Biochemist: The target is the bacterial cell filamentation protein Fic.

Target sequence: MLWALNHVAVANISAFGGRFRQEPIYVGDHKPPHFREVADWMDRFISTVQENWYIWTPTELAAYGLWRLNWIHPFVEGNGRTARATCYYLLCVRSGALLPGRKILPERIREDRMGYEHSLRAADEAWENGHLDFTEMEDYLAALVQAQLDDDGLPFLGADSSYPIE

Starting binder: MLLSNEEHFIANMAFLAAAAESGGGMSEDGLERFLEKFEDYLSDEQKRLFREMFRKMARYLADDDDDDDDYDDR

Structural biologist: Every structure and every effect on binding here comes from computation, not experiment.

Biochemist: What does M57F do? The binder's Met57, in helix 3, rests against the target's Ala85, Tyr88 and Ile104.

Structural biologist: It is predicted to bind worse than the starting design, which remains the baseline. No reliable placement emerges, so I can only infer that a rigid ring fits this spot less well than flexible methionine.

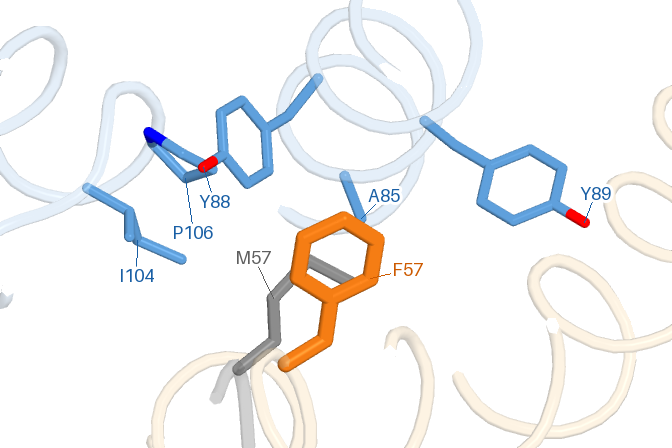
M57F beside target Ala85, Tyr88, Tyr89, Ile104 and Pro106, with the old side chain gray, the new one orange and target residues blue. Here and below, any dashes link polar atoms that lie close in one sampled model; the text counts only contacts that most of the models share.

Biochemist: And E6Y/E52F/D65Y/D73Y? Binder Glu6 lies against target Gln50 and Trp53. Glu52 grazes target Leu98, Asp65 has no lasting partner, and Asp73 brushes target residues 26 to 28.

Structural biologist: That variant scores below the baseline, and its position on the target is uncertain. Trading so much charge for aromatic bulk may be disruptive, but no single substitution can be blamed.

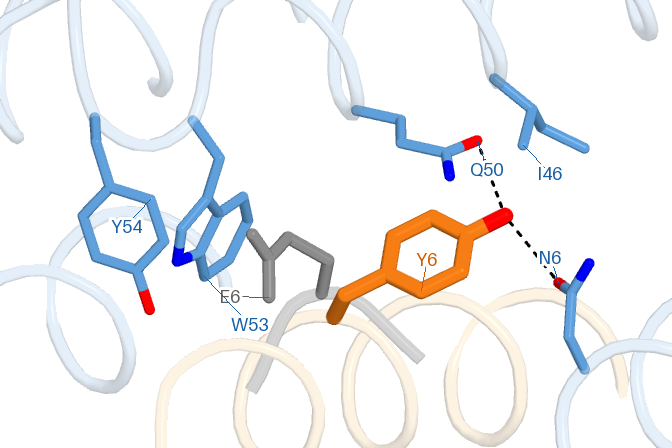
E6Y with target Asn6, Ile46, Gln50, Trp53 and Tyr54.

Biochemist: What about L16I, where the binder's helix 1 meets target Tyr89?

Structural biologist: It ranks about level, so leucine stays. Isoleucine keeps Tyr89 and adds target Thr82, suggesting that either hydrophobic shape serves here.

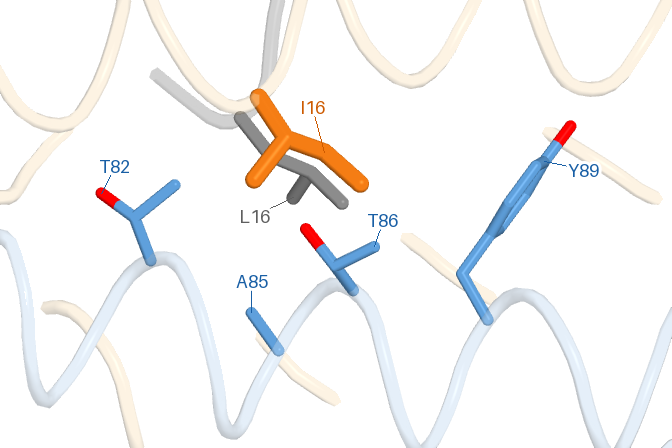
L16I with target Thr82, Ala85, Thr86 and Tyr89.

Biochemist: E7D/M57A shortens binder Glu7, which touches target Leu5, and Met57, by target Ala85, Tyr88 and Ile104.

Structural biologist: The pair ranks lower, with no trustworthy model of the complex. Alanine may leave a hydrophobic gap. Together with M57F, this hints that methionine's size and flexibility matter, though E7D could contribute.

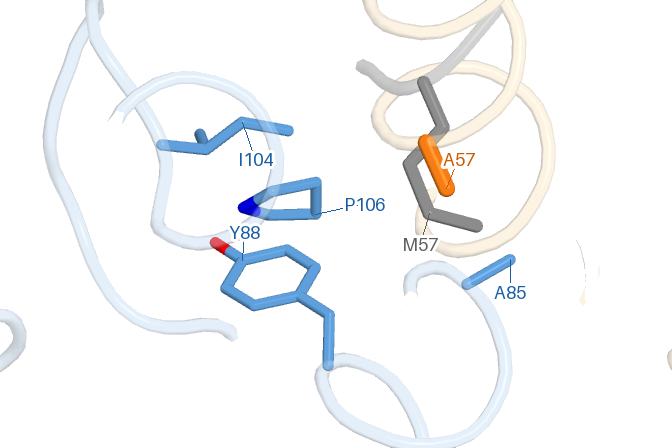
M57A with target Ala85, Tyr88, Ile104 and Pro106.

Biochemist: How does D69A fare? Asp69, in the binder's acidic tail, only skims target His73.

Structural biologist: Predicted binding is essentially unchanged, and the baseline stands. Alanine finds no regular partner, and the aspartate probably contributes little in this arrangement.

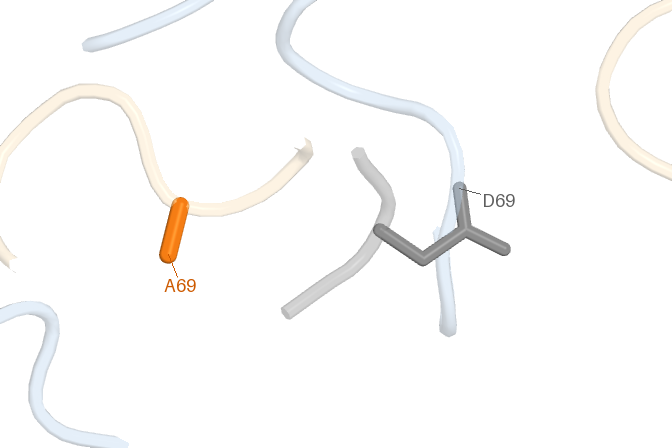
D69A, with the old binder overlaid on the new pose and no target residue near enough to draw.

Biochemist: H8F/A18T is in the binder's helix 1. His8 hydrogen-bonds to target Tyr89, and Ala18 touches target Phe16.

Structural biologist: This one is predicted to bind better and becomes the baseline. Thr18 lies against target Arg19 and hydrogen-bonds to it. Phe8 makes no consistent contact, and binder Asn12 also loses its bond to Tyr89. The threonine hydroxyl is a plausible source of the gain, but it isn't tested alone.

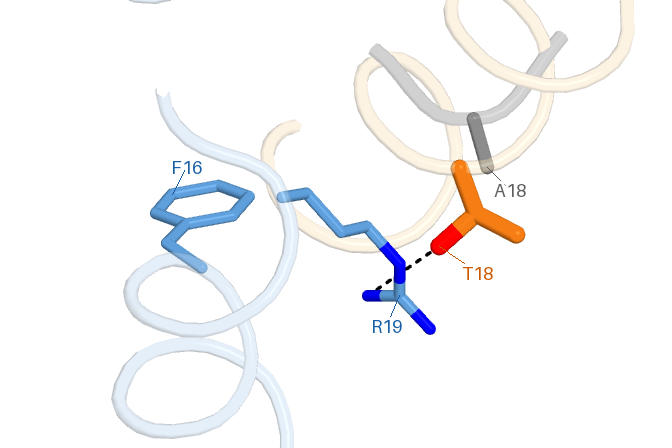
A18T with target Phe16 and Arg19.

Biochemist: What happens with M13K/L61W? Binder Met13 nestles against target Phe45, Ile46 and Thr86, while Leu61 meets target Arg81.

Structural biologist: It ranks worse. The binder settles differently, and Lys13 retains only Ile46. Trp61 adds target Ala85, but binder Phe9, Leu16 and Ala17 all lose contacts. I suspect a charge is unwelcome in the largely hydrophobic site around position 13, although the tryptophan may share the cost.

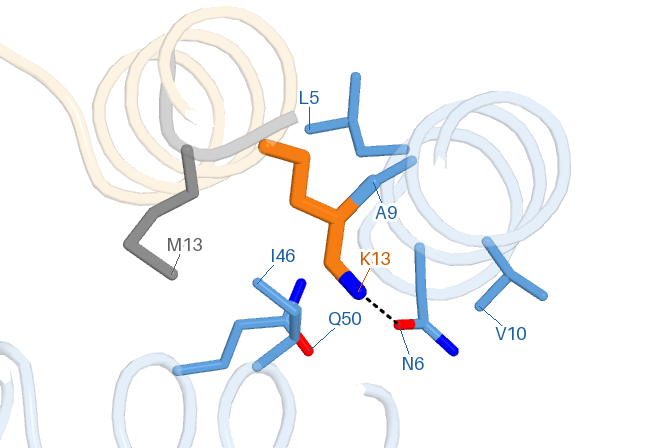
M13K with target Leu5, Asn6, Ala9, Val10, Ile46 and Gln50, the old binder overlaid on the new pose.

Biochemist: And M1H/D64L? Binder Met1 touches target Leu2, and Asp64 forms a salt bridge with target Arg81.

Structural biologist: The variant scores far above the baseline and replaces it. His1 has no stable partner, and Leu64 only grazes Arg81. Elsewhere, binder Glu6 gains target Tyr54 and a backbone hydrogen bond to Gln50, and binder Phe9 reaches target Phe45. Helix 1 may sit better, but the substituted residues' own contacts don't explain so large a gain.

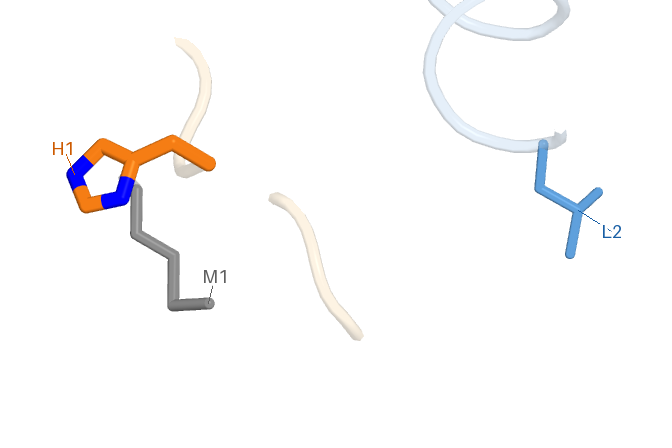
M1H with target Leu2.

Biochemist: S4V alters the loop before the binder's helix 1, where Ser4 makes no persistent contact with the target.

Structural biologist: It is predicted to bind far more weakly. Valine touches target Trp53, and its backbone hydrogen-bonds to Gln50. However, binder Asn5 loses target Trp53 and Val93, and Glu6 loses target Tyr54. Perhaps the branched side chain distorts the entry into the helix, since the contacts alone hardly account for the drop.

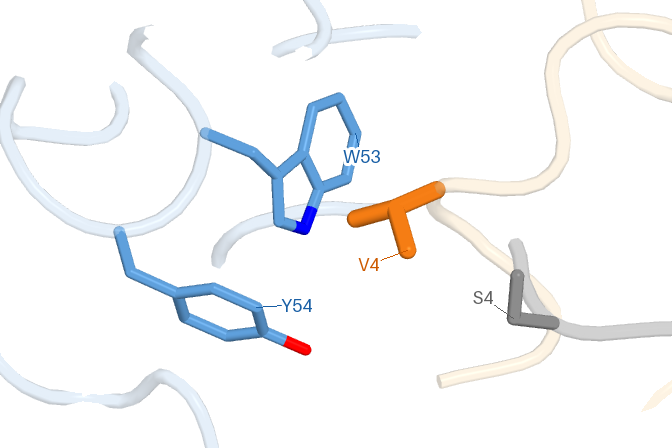
S4V with target Trp53 and Tyr54, the old binder overlaid on the new pose.

Biochemist: What of I10E/M13F? Binder Ile10 now touches target residues 10 to 13, Phe16 and Ile46. Met13 meets target Phe16, Phe45, Leu69 and Thr86.

Structural biologist: It ranks higher, and both substitutions carry forward. Phe13 sits among target Ile13, Met42, Phe45, Ile46, Leu69, Phe75, Thr82 and Thr86. Glu10 keeps target Asn12, Ile13 and Ile46 and hydrogen-bonds to the Ile13 backbone. A ring plausibly fills this greasy pocket well, consistent with the lysine result, but the credit can't be divided.

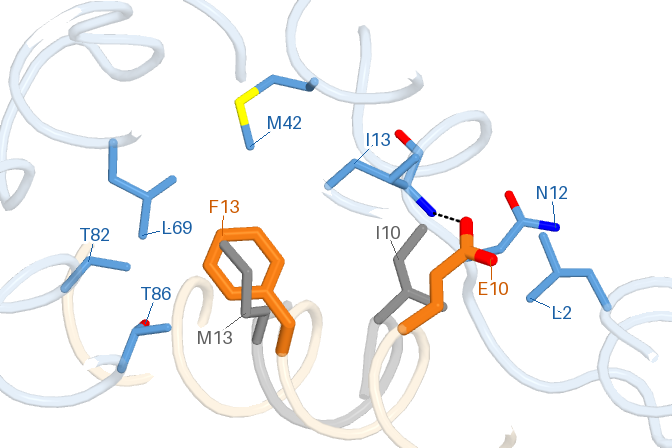
M13F and I10E with target Leu2, Asn12, Ile13, Met42, Leu69, Thr82 and Thr86.

Biochemist: E6P falls at the start of the binder's helix 1. Glu6 touches target Gln50, Trp53 and Tyr54, with hydrogen bonds to Gln50 and Tyr54.

Structural biologist: Predicted binding is tighter, making this the baseline. Proline keeps only a contact with Gln50, and binder Asn5 and Phe9 lose Trp53. In exchange, binder Ser4 settles against Trp53 and Tyr54, and Leu3 reaches target Val93. Proline often suits a helix's first turn, and may help position the preceding loop.

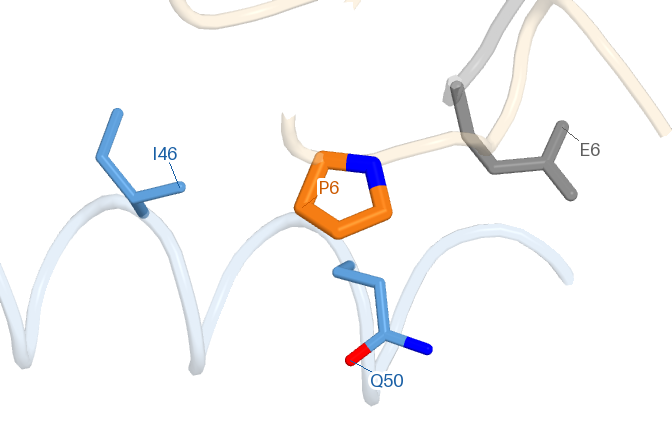
E6P with target Ile46 and Gln50, the old binder overlaid on the new pose.

Biochemist: How about L16I/L31I/L61F/D73N? Binder Leu16 touches target Ala85 and Tyr89, and Leu61 touches target Arg81 and Ala85. Leu31, in helix 2, has no regular partner, and Asp73 brushes target Gly28.

Structural biologist: The combination ranks better, and the whole set is kept. Ile16 and Phe61 retain the same partners, Ile31 still has none, and Asn73 skims target Glu117. Binder Tyr41 gains target Leu5, and Met57 gains Ala85. Small packing adjustments may add up, but the cause is unclear, and L16I alone was neutral on the starting design.

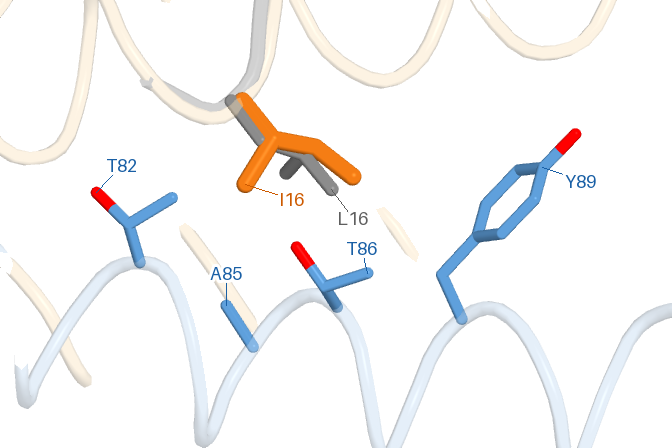
L16I with target Thr82, Ala85, Thr86 and Tyr89.

Biochemist: Consider L3P/M53F/Y60W/Y71F. Binder Leu3 touches target Val93, and Met53 meets target Tyr88, Tyr89, Val93 and Leu98. Tyr60 hydrogen-bonds to target Arg84 beside Ile104, Pro106 and Glu107. Tyr71 bonds to target Asp124 amid Val27, His30, Asn70 and Leu120.

Structural biologist: It scores far below the baseline, and the binder moves. Pro3 hardly reaches Val93, and Phe53 trades Val93 for target Cys92. Trp60 touches more of the target but loses the Arg84 bond, while Phe71 relocates toward target Arg110, Arg113 and Tyr116. Losing the tyrosine hydroxyls may remove anchors, though any of these substitutions could be responsible.

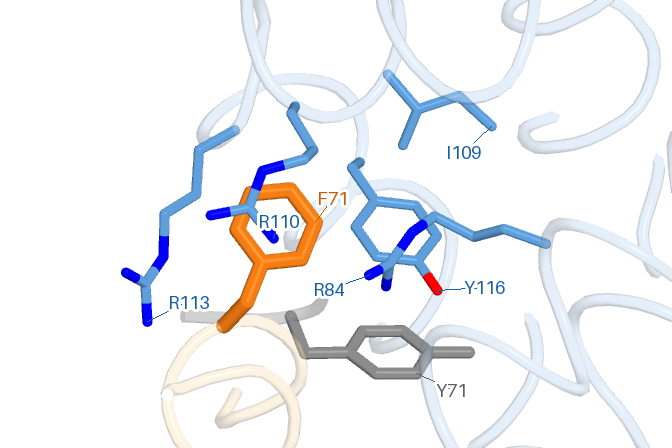
Y71F with target Arg84, Ile109, Arg110, Arg113 and Tyr116, the old binder overlaid on the new pose.

Biochemist: L49F/K56E sits in the binder's helix 3. Leu49 lies along target Gly96, Ala97 and Leu98. Lys56 touches target Ile104 and hydrogen-bonds to the Gly101 backbone.

Structural biologist: The ranking hardly moves, so neither is adopted. Phe49 adds target Cys92, Val93 and Ile165, while Glu56 keeps Ile104 and bonds to target Tyr88 instead. This edge may be tolerant, or the effects may cancel.

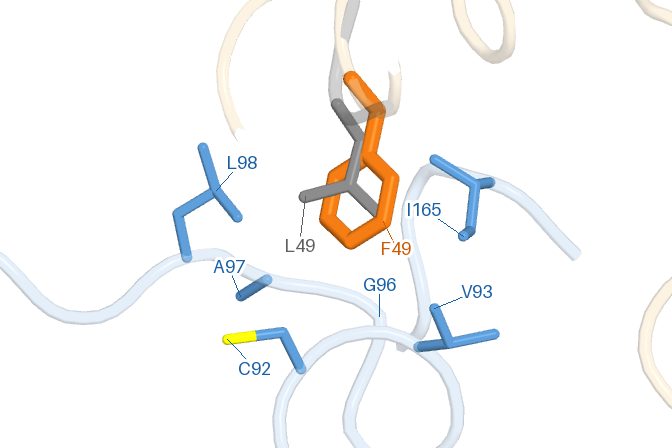
L49F with target Cys92, Val93, Gly96, Ala97, Leu98 and Ile165.

Biochemist: And P6L/E10D? Binder Pro6 touches target Gln50. Glu10 lies against target Ile13 and Ile46, near the like-charged Asp43.

Structural biologist: The prediction is weaker binding. Leu6 reaches target Trp53 and Tyr54, but binder Ser4 loses both and Leu3 loses target Val93, undoing contacts that arrived with proline. Asp10 makes only glancing contacts, perhaps because it is too short. Either change could matter.

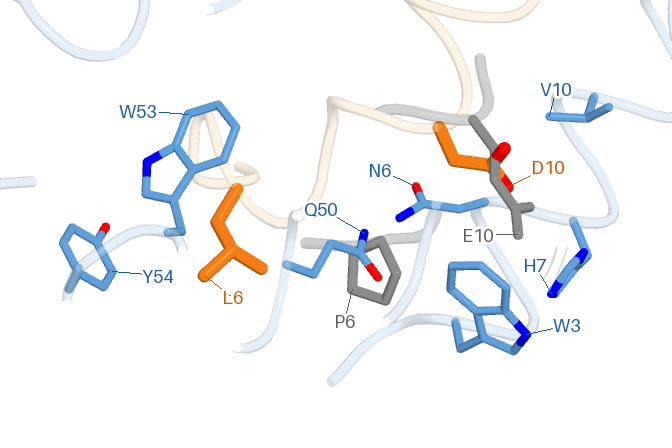
E10D and P6L with target Trp3, Asn6, His7, Val10, Gln50, Trp53 and Tyr54.

Biochemist: What does A14E do, where the binder's helix 1 touches target Phe16?

Structural biologist: It scores about the same, and alanine stays. Glutamate keeps the Phe16 contact, so this position probably has room for a longer, charged side chain.

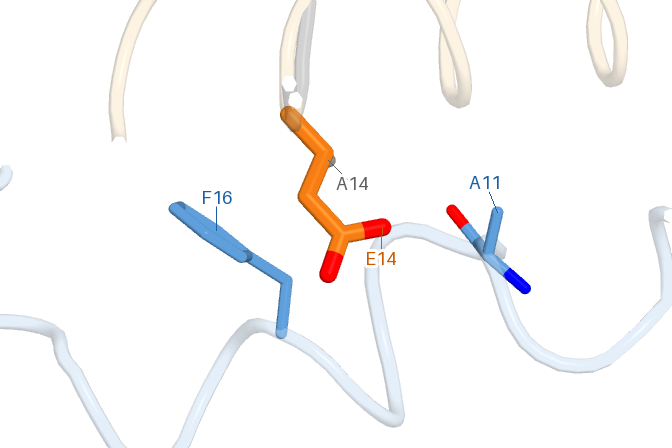
A14E with target Ala11 and Phe16.

Biochemist: Which design is best overall?

Structural biologist: The one carrying M1H/E6P/H8F/I10E/M13F/L16I/A18T/L31I/L61F/D64L/D73N. It is predicted to bind far better than the start, with a confidently modelled interface.

Final binder: HLLSNPEFFEANFAFIATAAESGGGMSEDGIERFLEKFEDYLSDEQKRLFREMFRKMARYFADLDDDDDDYDNR

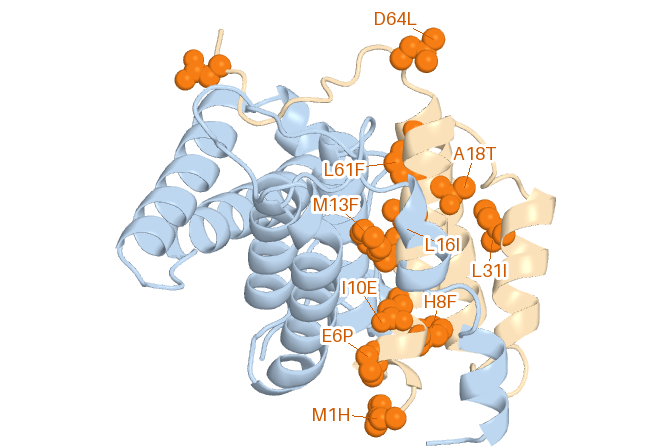
The whole final complex, with the target pale blue, the binder pale orange and side chains that differ from the start as orange spheres.

Biochemist: So what does this target want from a binder?

Structural biologist: The predictions favor a hydrophobic core with polar anchors around it. In the binder's helix 1, Phe9 lies among target Phe45, Ile46, Val49 and Tyr89, and Phe13 fills the pocket by target Met42, Leu69 and Phe75. Position 16 takes leucine or isoleucine. In helix 3, Met53 and Met57 cover target Tyr88 and Tyr89. Proline is favored at binder position 6, with a small serine at 4.

Among the binder's polar groups, Thr18 and Glu21 engage target Arg19, Tyr60 bonds to target Arg84, and Tyr71 to target Asp124. Tail aspartates pair with target Arg84 and Arg110. Several of these roles rest on modelled contacts alone.

The predictions argue most directly against valine at binder position 4 and phenylalanine at 57. Less certainly, because they came with other substitutions, avoid lysine at 13, alanine at 57, aspartate at 10 and loss of the tyrosine hydroxyls at 60 and 71. Extra contacts alone don't ensure better predicted binding, so judge each side chain by what happens to its neighbors too.